# Side-chain swaps in a nanobody designed against YukD

The target was YukD, a protein of the WXG100 protein secretion system (Wss) from Lachnospiraceae.

Target sequence: MIIVDVFVPAVDRTYNFSLNESVSIGSIISEVTEMIEQKERVHLAGNKAELRLYNKEKKCPLPEDNTLNECSIKTGESLILV

Starting nanobody (VHH), numbered sequentially along the chain: EVQLVESGGGLVQAGGSLRLFCAASGFTFSDYLMAWLRQAPGKRREWVAYIYPDGSTNYADSVRDRFTISRDNAKNTVSLQMNSLKPEDTAIYFCAAFRADGGSPGLILLEIAHWGQGTQVTVSS

The predicted pose of the binder on its target:
Amino acid sequence: MIIVDVFVPAVDRTYNFSLNESVSIGSIISEVTEMIEQKERVHLAGNKAELRLYNKEKKCPLPEDNTLNECSIKTGESLILV
Amino acid sequence: EVQLVESGGGLVQAGGSLRLFCAASGFTFSDYLMAWLRQAPGKRREWVAYIYPDGSTNYADSVRDRFTISRDNAKNTVSLQMNSLKPEDTAIYFCAAFRADGGSPGLILLEIAHWGQGTQVTVSS
Repeated sequence: MIIVDVFVPAVDRTYNFSLNESVSIGSIISEVTEMIEQKERVHLAGNKAELRLYNKEKKCPLPEDNTLNECSIKTGESLILV
Repeated sequence: EVQLVESGGGLVQAGGSLRLFCAASGFTFSDYLMAWLRQAPGKRREWVAYIYPDGSTNYADSVRDRFTISRDNAKNTVSLQMNSLKPEDTAIYFCAAFRADGGSPGLILLEIAHWGQGTQVTVSS
């Protein structure tokens, strides 16, 4: 488990998540999106396949088939869901 | 009233040690993820260490093997033992309680429930 910040520009908020670094990025995008949409009562995208998770400091999208561990994401890093 | 009160901060020479304490009251302490965060001047707040209700822990890489977080659910306290202190450890250290809001076992939203006021740690070279 690692702790990261996820900035979501669509709602202009940053969320803290405890994540299993061994699950796929695609699964993380789906679960984070659902939780935020339910919590905020909004839609982040009309098509969930359009959302991507980025490493804010490295400016690169995280491949959906990879894990956070494979992308070397560690506790305290900042991500963007857009 | 809910309170988190930090203590144990101060001035110490590089290579020295400090132990921070956080006393909690007014909530069900044993249900919360407890954490230490820090903020150095001109920098954003960063995670230092956290401890789950079940006692499992994790640390930022910059403090791993030097810092130890622990909790005492009977006394409603969390502590941070800081060894081999370096000037870059200089910061205000905050105790925080996080509620785990739903989710799956592999993905938990953490919501800030309570913050302490902070305690200053200064490490001189």

All structures and binding effects described here were computed, and none was measured.

## 1. L110V

The first candidate shortened binder L110, in CDR3, to valine. The starting design, which served as the first parent, could not be placed reliably on the target, so the leucine had no assignable contacts. The model indicated that L110V weakened the interface. The candidate's placement was also uncertain, leaving no structural explanation, and the swap was dropped.

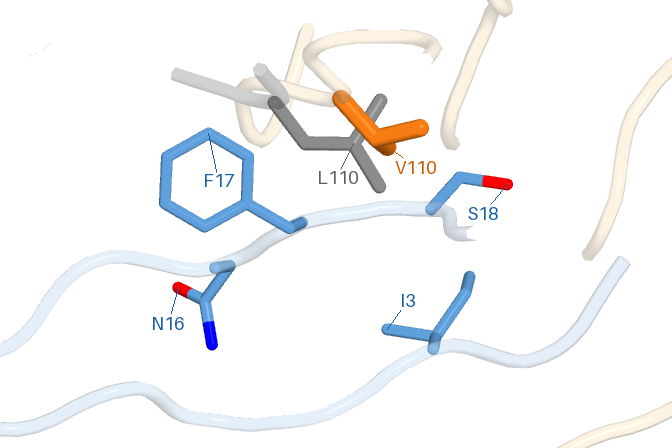
L110V near target I3, N16, F17 and S18, with the old side chain in gray, the new one in orange and target residues in blue. Each close-up shows one of several predicted models, with close polar atoms joined by dashes; only those that persist from model to model count as bonds in the text.

## 2. L110I

The same binder leucine, its partners still undefined, was changed to isoleucine. Relative to the parent, L110I was predicted to be detrimental to binding. No dependable binding geometry emerged. Because the two residues are isomers, the result suggested that shape mattered here beyond hydrophobicity alone. The parent was retained.

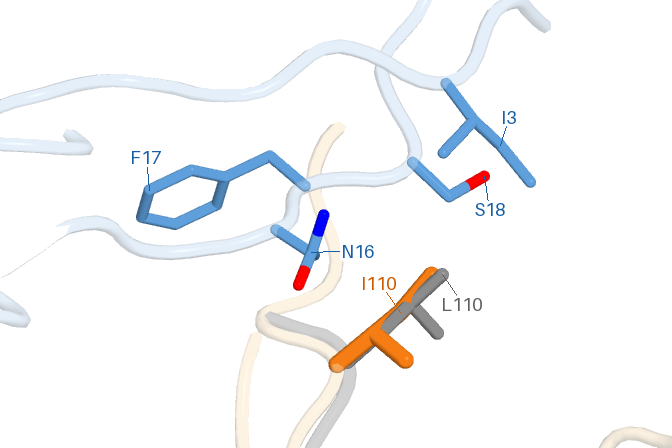
L110I shown with target I3, N16, F17 and S18.

## 3. L107E

Binder L107, another CDR3 residue without established contacts, was replaced by glutamate. Computationally, the binder carrying L107E bound unfavorably compared with the parent. Its position on the target remained unresolved. A charged group would be costly to bury among nonpolar residues, but there were no contacts against which to check that idea. The swap was not kept.

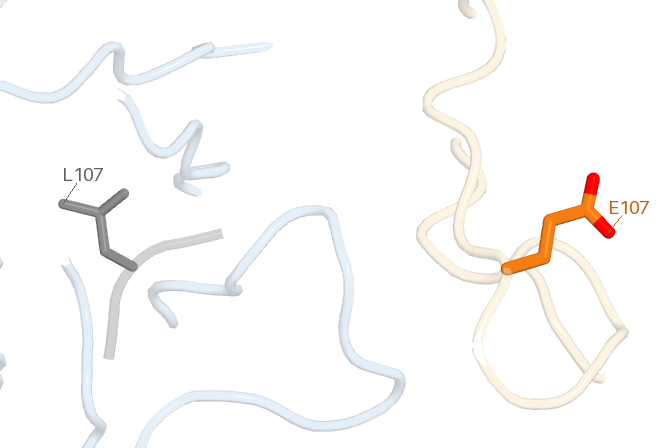
L107E, with the parent laid onto the candidate's pose and no target residue near enough to draw.

## 4. L110F

This candidate put phenylalanine at binder position 110, where the leucine's surroundings were still unknown. In the calculations, L110F appeared to compromise binding. The complex again could not be modelled with confidence. Smaller, isomeric and larger hydrophobic residues had now all fared worse, pointing to a specific preference for leucine, which stayed in place.

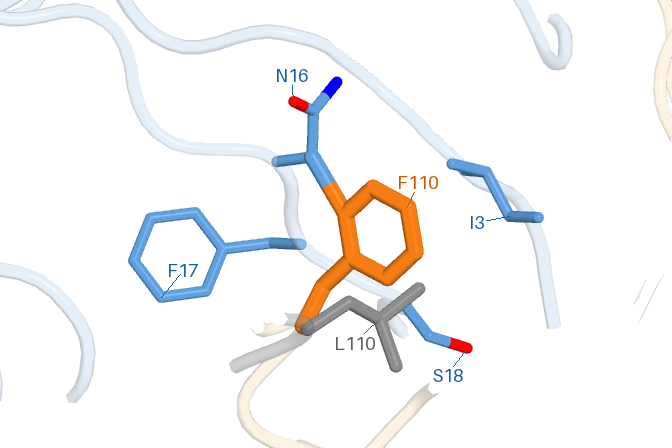
L110F beside target I3, N16, F17 and S18.

## 5. P105I

Binder P105 in CDR3, likewise without known partners, was swapped for isoleucine. The predicted effect of P105I was weaker binding. The candidate had no trustworthy pose to show why, although a bulky branched residue may have suited this part of the loop poorly. The starting design remained the parent.

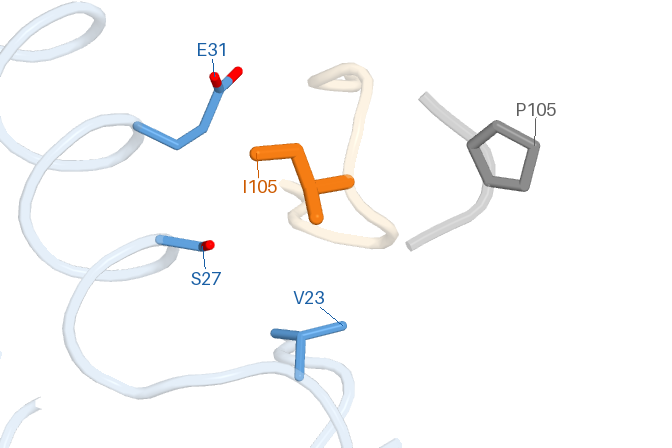
P105I near target V23, S27 and E31, with the parent laid onto the candidate's pose.

## 6. L107V

Binder L107, whose contacts could not be read from the parent, was shortened to valine. According to the model, L107V strengthened the interface. The nanobody now adopted a well-defined pose, with V107 resting against target F17 and L19 on a strand and I28 and E31 on a helix. The compact valine probably fitted this largely hydrophobic site better than the longer leucine or the charged glutamate. This candidate became the parent.

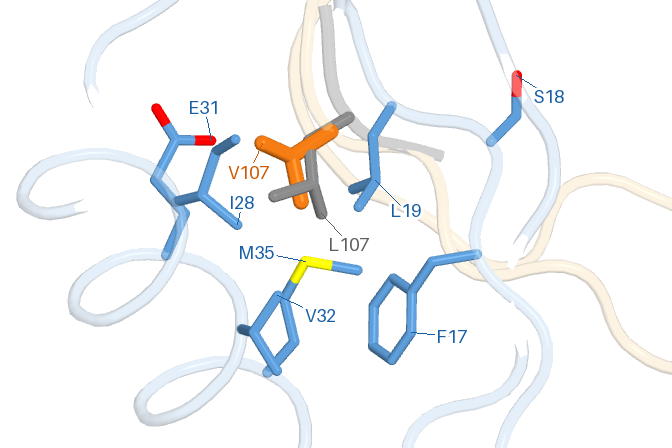
L107V among target F17, S18, L19, I28, E31, V32 and M35.

## 7. L109Q and E111G

Two CDR3 swaps, L109Q and E111G, were made together. In the parent, binder L109 lay against target Y15, F17 and K39, while binder E111 formed a salt bridge with that same lysine. The pair was predicted to be highly detrimental to binding relative to the parent. The defined pose was lost. A polar amide beside aromatic rings, removal of the charge pair and extra flexibility from glycine could each have contributed, but their effects could not be separated. Neither swap was kept.

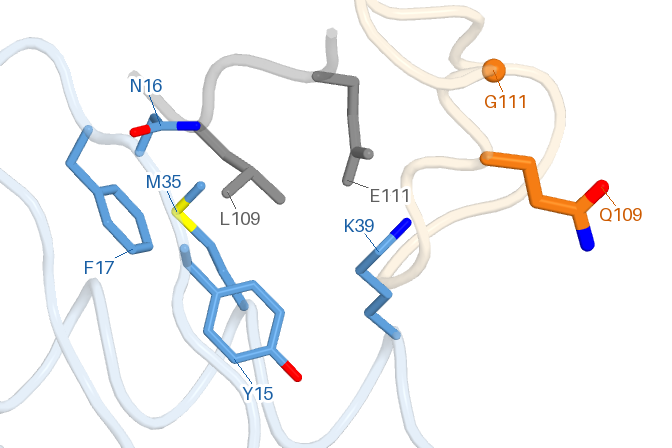
L109Q and E111G laid onto the parent's pose, with target Y15, N16, F17, M35 and K39.

## 8. L109I

Binder L109, in contact with target Y15, F17 and K39, was next changed alone, to isoleucine. The binder carrying L109I was computed to bind less favorably than the parent. It could no longer be positioned reliably. Isoleucine branches closer to the backbone and may have been unable to reproduce leucine's fit against the aromatic rings. Leucine was retained.

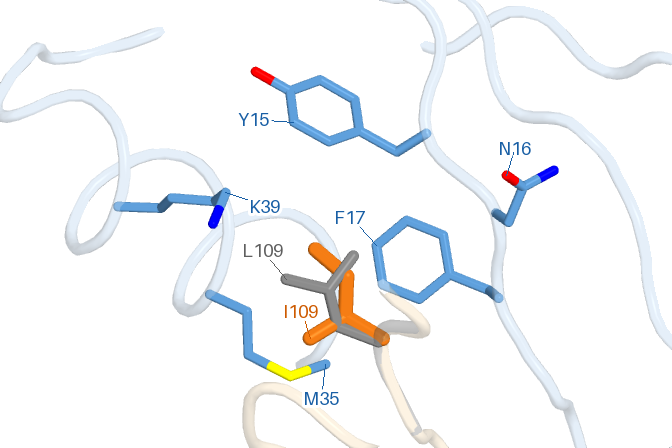
L109I with target Y15, N16, F17, M35 and K39.

## 9. F98T

Binder F98 in CDR3, which only grazed target N16, was replaced by threonine. In the prediction, F98T appeared to impair binding. The pose became uncertain, which so marginal a contact did not readily explain. The ring may instead have supported the conformation of CDR3 from within the nanobody. The parent was unchanged.

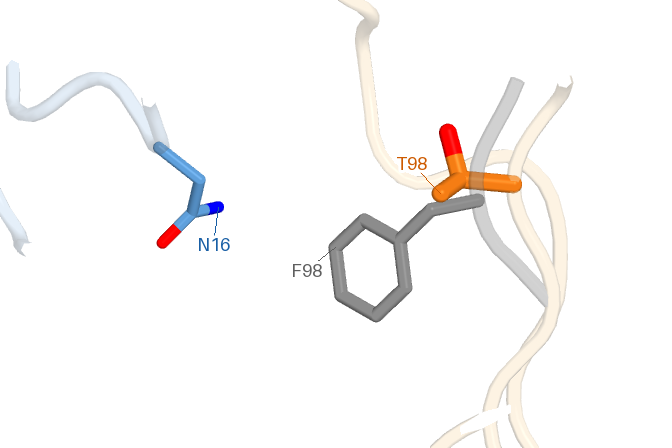
F98T laid onto the parent's pose, next to target N16.

## 10. P105A

Binder P105, now seen to brush target M1, was changed to alanine. The expected effect of P105A was neither stronger nor weaker binding. A105 kept the faint contact, while a salt bridge between binder D101 and target K39 disappeared at no evident cost. The proline ring thus seemed dispensable, and a small replacement perhaps easier to accommodate than isoleucine, although that swap had been made in a different parent. P105A was not carried forward.

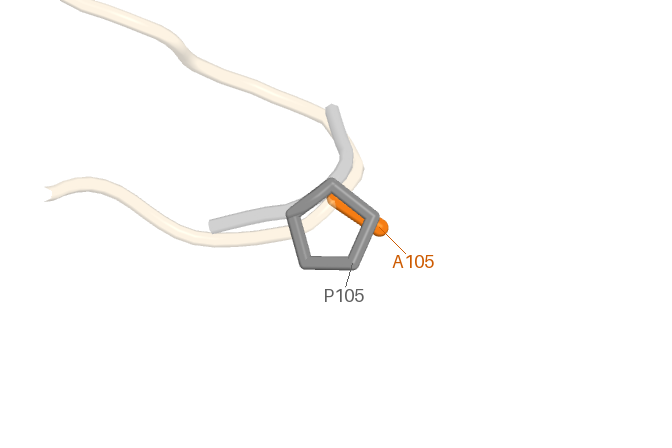
P105A, with no target residue close enough to be shown.

## 11. Y52M

Binder Y52 in CDR2, which hydrogen-bonded to target S18, was swapped for methionine. The model suggested that Y52M left the strength of the interface about the same. M52 made no persistent contact with the target, so in this parent the hydrogen bond apparently contributed little, or methionine offset its loss in a way the contacts did not show. Tyrosine stayed.

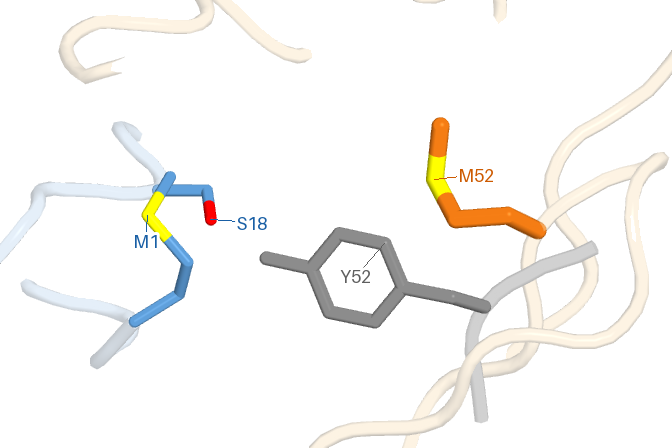
Y52M alongside target M1 and S18.

## 12. V107W

Binder V107, seated against target F17, L19, I28 and E31, was enlarged to tryptophan. Relative to the parent, V107W was expected to be detrimental to binding. No reliable pose remained. The indole ring was probably too large for the space between strand and helix, consistent with valine's earlier advantage over leucine. Valine was kept.

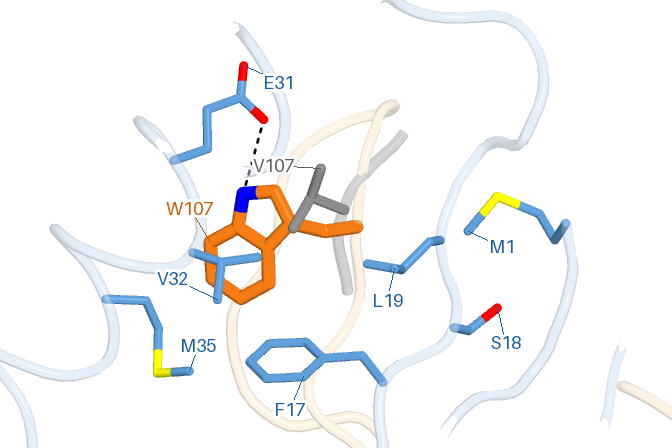
V107W with target residues including F17, L19, E31, V32 and M35.

## 13. I108N

Binder I108 in CDR3 was changed to asparagine. The isoleucine had touched target M1 and shared a backbone-to-backbone hydrogen bond with target S18. Computationally, the I108N binder compared unfavorably with the parent. Its placement was ambiguous. Asparagine can make the same backbone bond in principle, but it is polar and less inclined to an extended conformation, so it may have undermined both the packing and the pairing with the target strand. The swap was discarded.

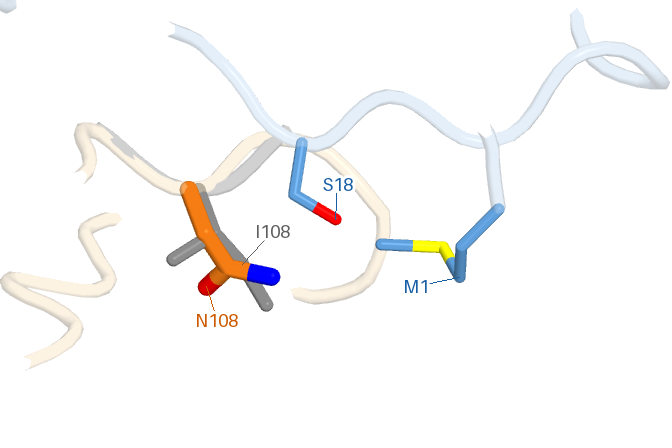
I108N next to target M1 and S18.

## 14. F29I

Binder F29 in CDR1, which had no consistent contact with the target, was replaced by isoleucine. In the calculations, F29I appeared to boost binding greatly. I29 did not engage the target either. Elsewhere, binder framework residue W47 gained packing against target T75, and binder V107 against target V32. Binder D61 stopped packing against target K74, and binder S104 lost its hydrogen bond to target E31. The benefit was presumably indirect, perhaps through altered packing within the nanobody, and the contacts did not clearly account for its size. This candidate became the parent.

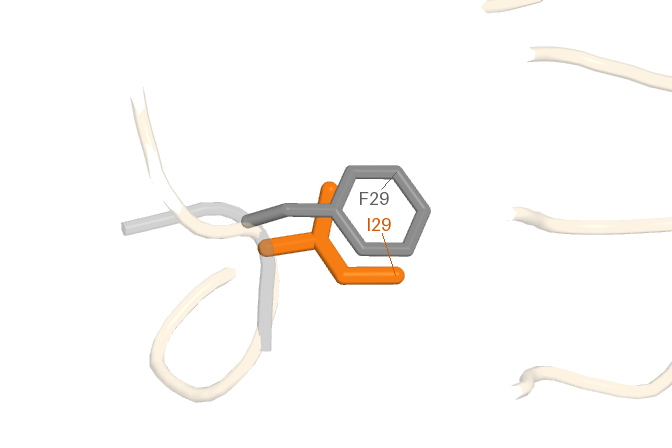
F29I, with no target residue within drawing range.

## 15. A100V and G103M

This candidate combined A100V and G103M in CDR3. Binder A100 had no lasting target contact, and binder G103 only skimmed target M35. The predicted effect of the pair was much stronger binding. V100 still lacked a steady partner, and M103 met M35 just as lightly. Further along the loop, binder S104 regained its hydrogen bond to target E31, and binder V107 and I108 gained packing against target M35 and S18, respectively. Binder L110 lost its contact with target S18, and binder E111 its salt bridge with target K39.

The swaps may have settled CDR3 into a better-fitting conformation, though neither could be credited individually. Both were carried forward.

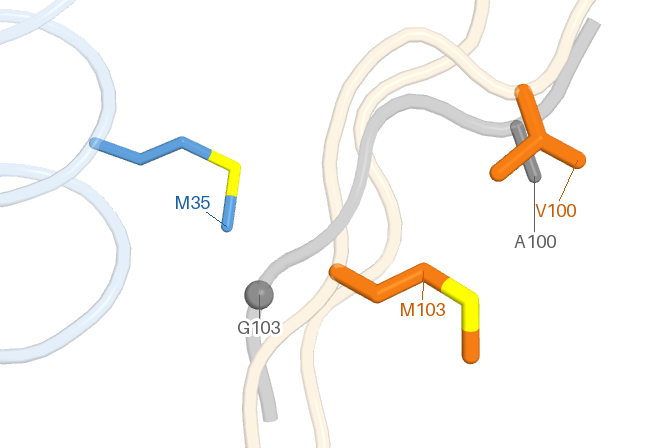
A100V and G103M, shown with target M35.

## 16. L110V

L110V was tried again in the current parent, where binder L110 packed against target I3 and N16 and paired with N16 through a backbone hydrogen bond. The model indicated that the swap weakened the interface severely. V110 kept the backbone bond and touched target N16 and S18, but no longer reached I3. Binder L33, V107 and I108 also lost packing against target I3, M35 and S18, respectively. Firmer contact between binder M103 and target M35, and the return of the salt bridge from binder E111 to target K39, did not compensate.

Leucine's reach toward target I3 was probably important, and the earlier isoleucine and phenylalanine results suggested that its shape mattered too. The parent was retained.

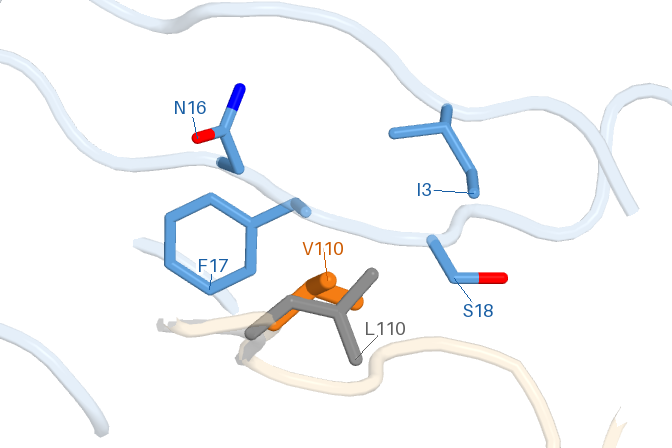
L110V with target I3, N16, F17 and S18.

## 17. L109Y

Binder L109, by now nestled against target Y15, F17, M35 and K39, was swapped for tyrosine. L109Y was predicted to be detrimental to binding relative to the parent. Y109 touched the same residues, so the contacts alone did not explain the decline. Together with L109I, it suggested that this patch suited leucine's shape better than a flat ring or a differently branched chain. The swap was not adopted.

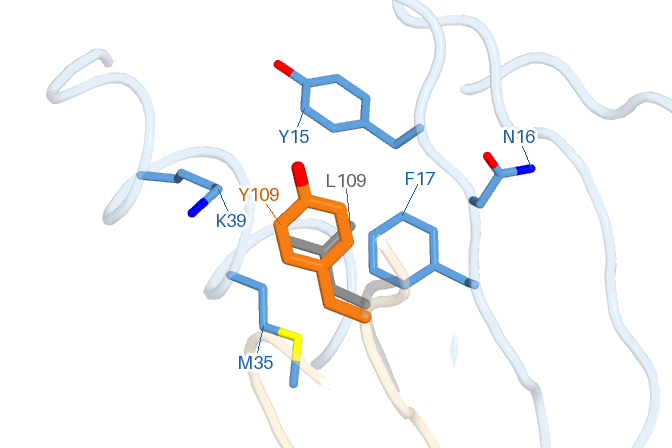
L109Y among target Y15, N16, F17, M35 and K39.

## 18. Y52F

Binder Y52, which in this parent both packed against and hydrogen-bonded to target S18, was changed to phenylalanine. Computationally, the binder carrying Y52F bound far less favorably than the parent. F52 preserved the packing but lacked the hydroxyl needed for the hydrogen bond, and a restored salt bridge between binder E111 and target K39 did not make up the difference.

Y52M had lost the same bond without penalty in an earlier parent. The bond may have grown more important as the interface changed, or a rigid ring without its hydroxyl may have been harder to accommodate than a flexible methionine. Tyrosine was kept.

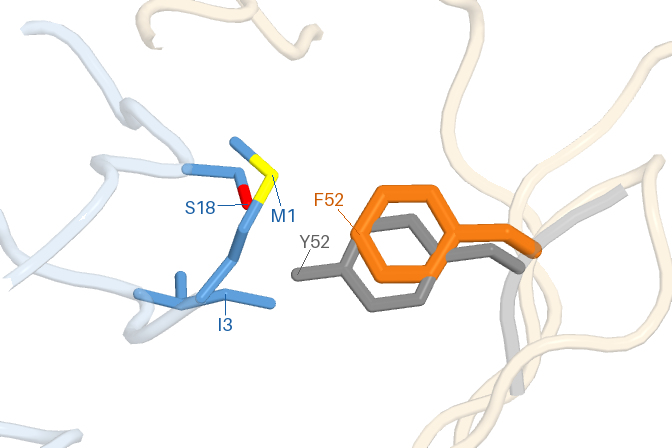
Y52F near target M1, I3 and S18.

## The highest-ranked design

The best design in the series was candidate 15, which carried F29I, A100V, G103M and L107V. It had a confidently modelled interface and was predicted to bind far better than the starting design.

Final sequence: EVQLVESGGGLVQAGGSLRLFCAASGFTISDYLMAWLRQAPGKRREWVAYIYPDGSTNYADSVRDRFTISRDNAKNTVSLQMNSLKPEDTAIYFCAAFRVDGMSPGVILLEIAHWGQGTQVTVSS

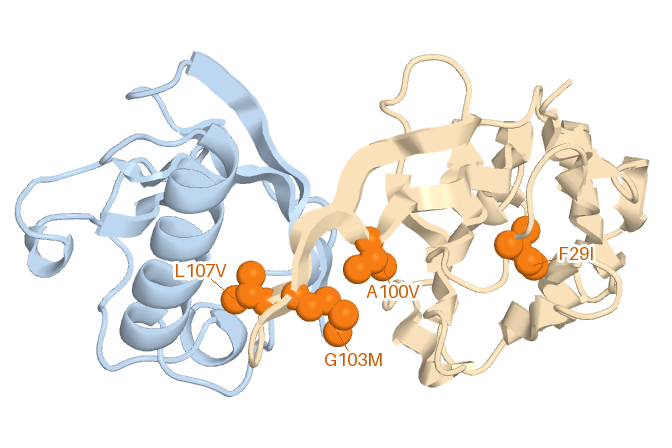
The final complex, with the target in pale blue, the binder in pale orange and side chains that differ from the start as orange spheres.

## What the predictions favored against YukD

The predictions favored a CDR3 segment running along the target strand, with backbone hydrogen bonds from binder G106, I108 and L110 to target N20, S18 and N16, respectively. Its side chains needed to be hydrophobic and closely matched in shape. Binder position 107 preferred a compact valine against target F17, L19 and the helix bearing E31, V32 and M35. Position 108 preferred isoleucine to asparagine beside target M1. Leucine was favored both at 109, against target Y15, F17, M35 and K39, and at 110, against target I3 and N16.

Around this core, binder L33, W47 and Y50 covered target I3, with the latter two also meeting T75. Binder Y50 and N58 hydrogen-bonded to the backbone of target M1, binder S104 bonded to target E31, and binder D61 formed a salt bridge with target K74, although none of these positions was varied. At binder position 52, the final interface favored tyrosine, with its hydroxyl available to target S18. Residues with little direct contact also mattered: the model preferred F98, I29 and the V100 and M103 pair in the binder, possibly for their influence on loop conformation.

The changes to avoid were polar or charged residues in the hydrophobic core, aromatic residues at binder positions 107, 109 and 110, and even conservative replacements of the two leucines. Salt bridges to target K39 appeared dispensable, and were no substitute for close packing in the predicted complex.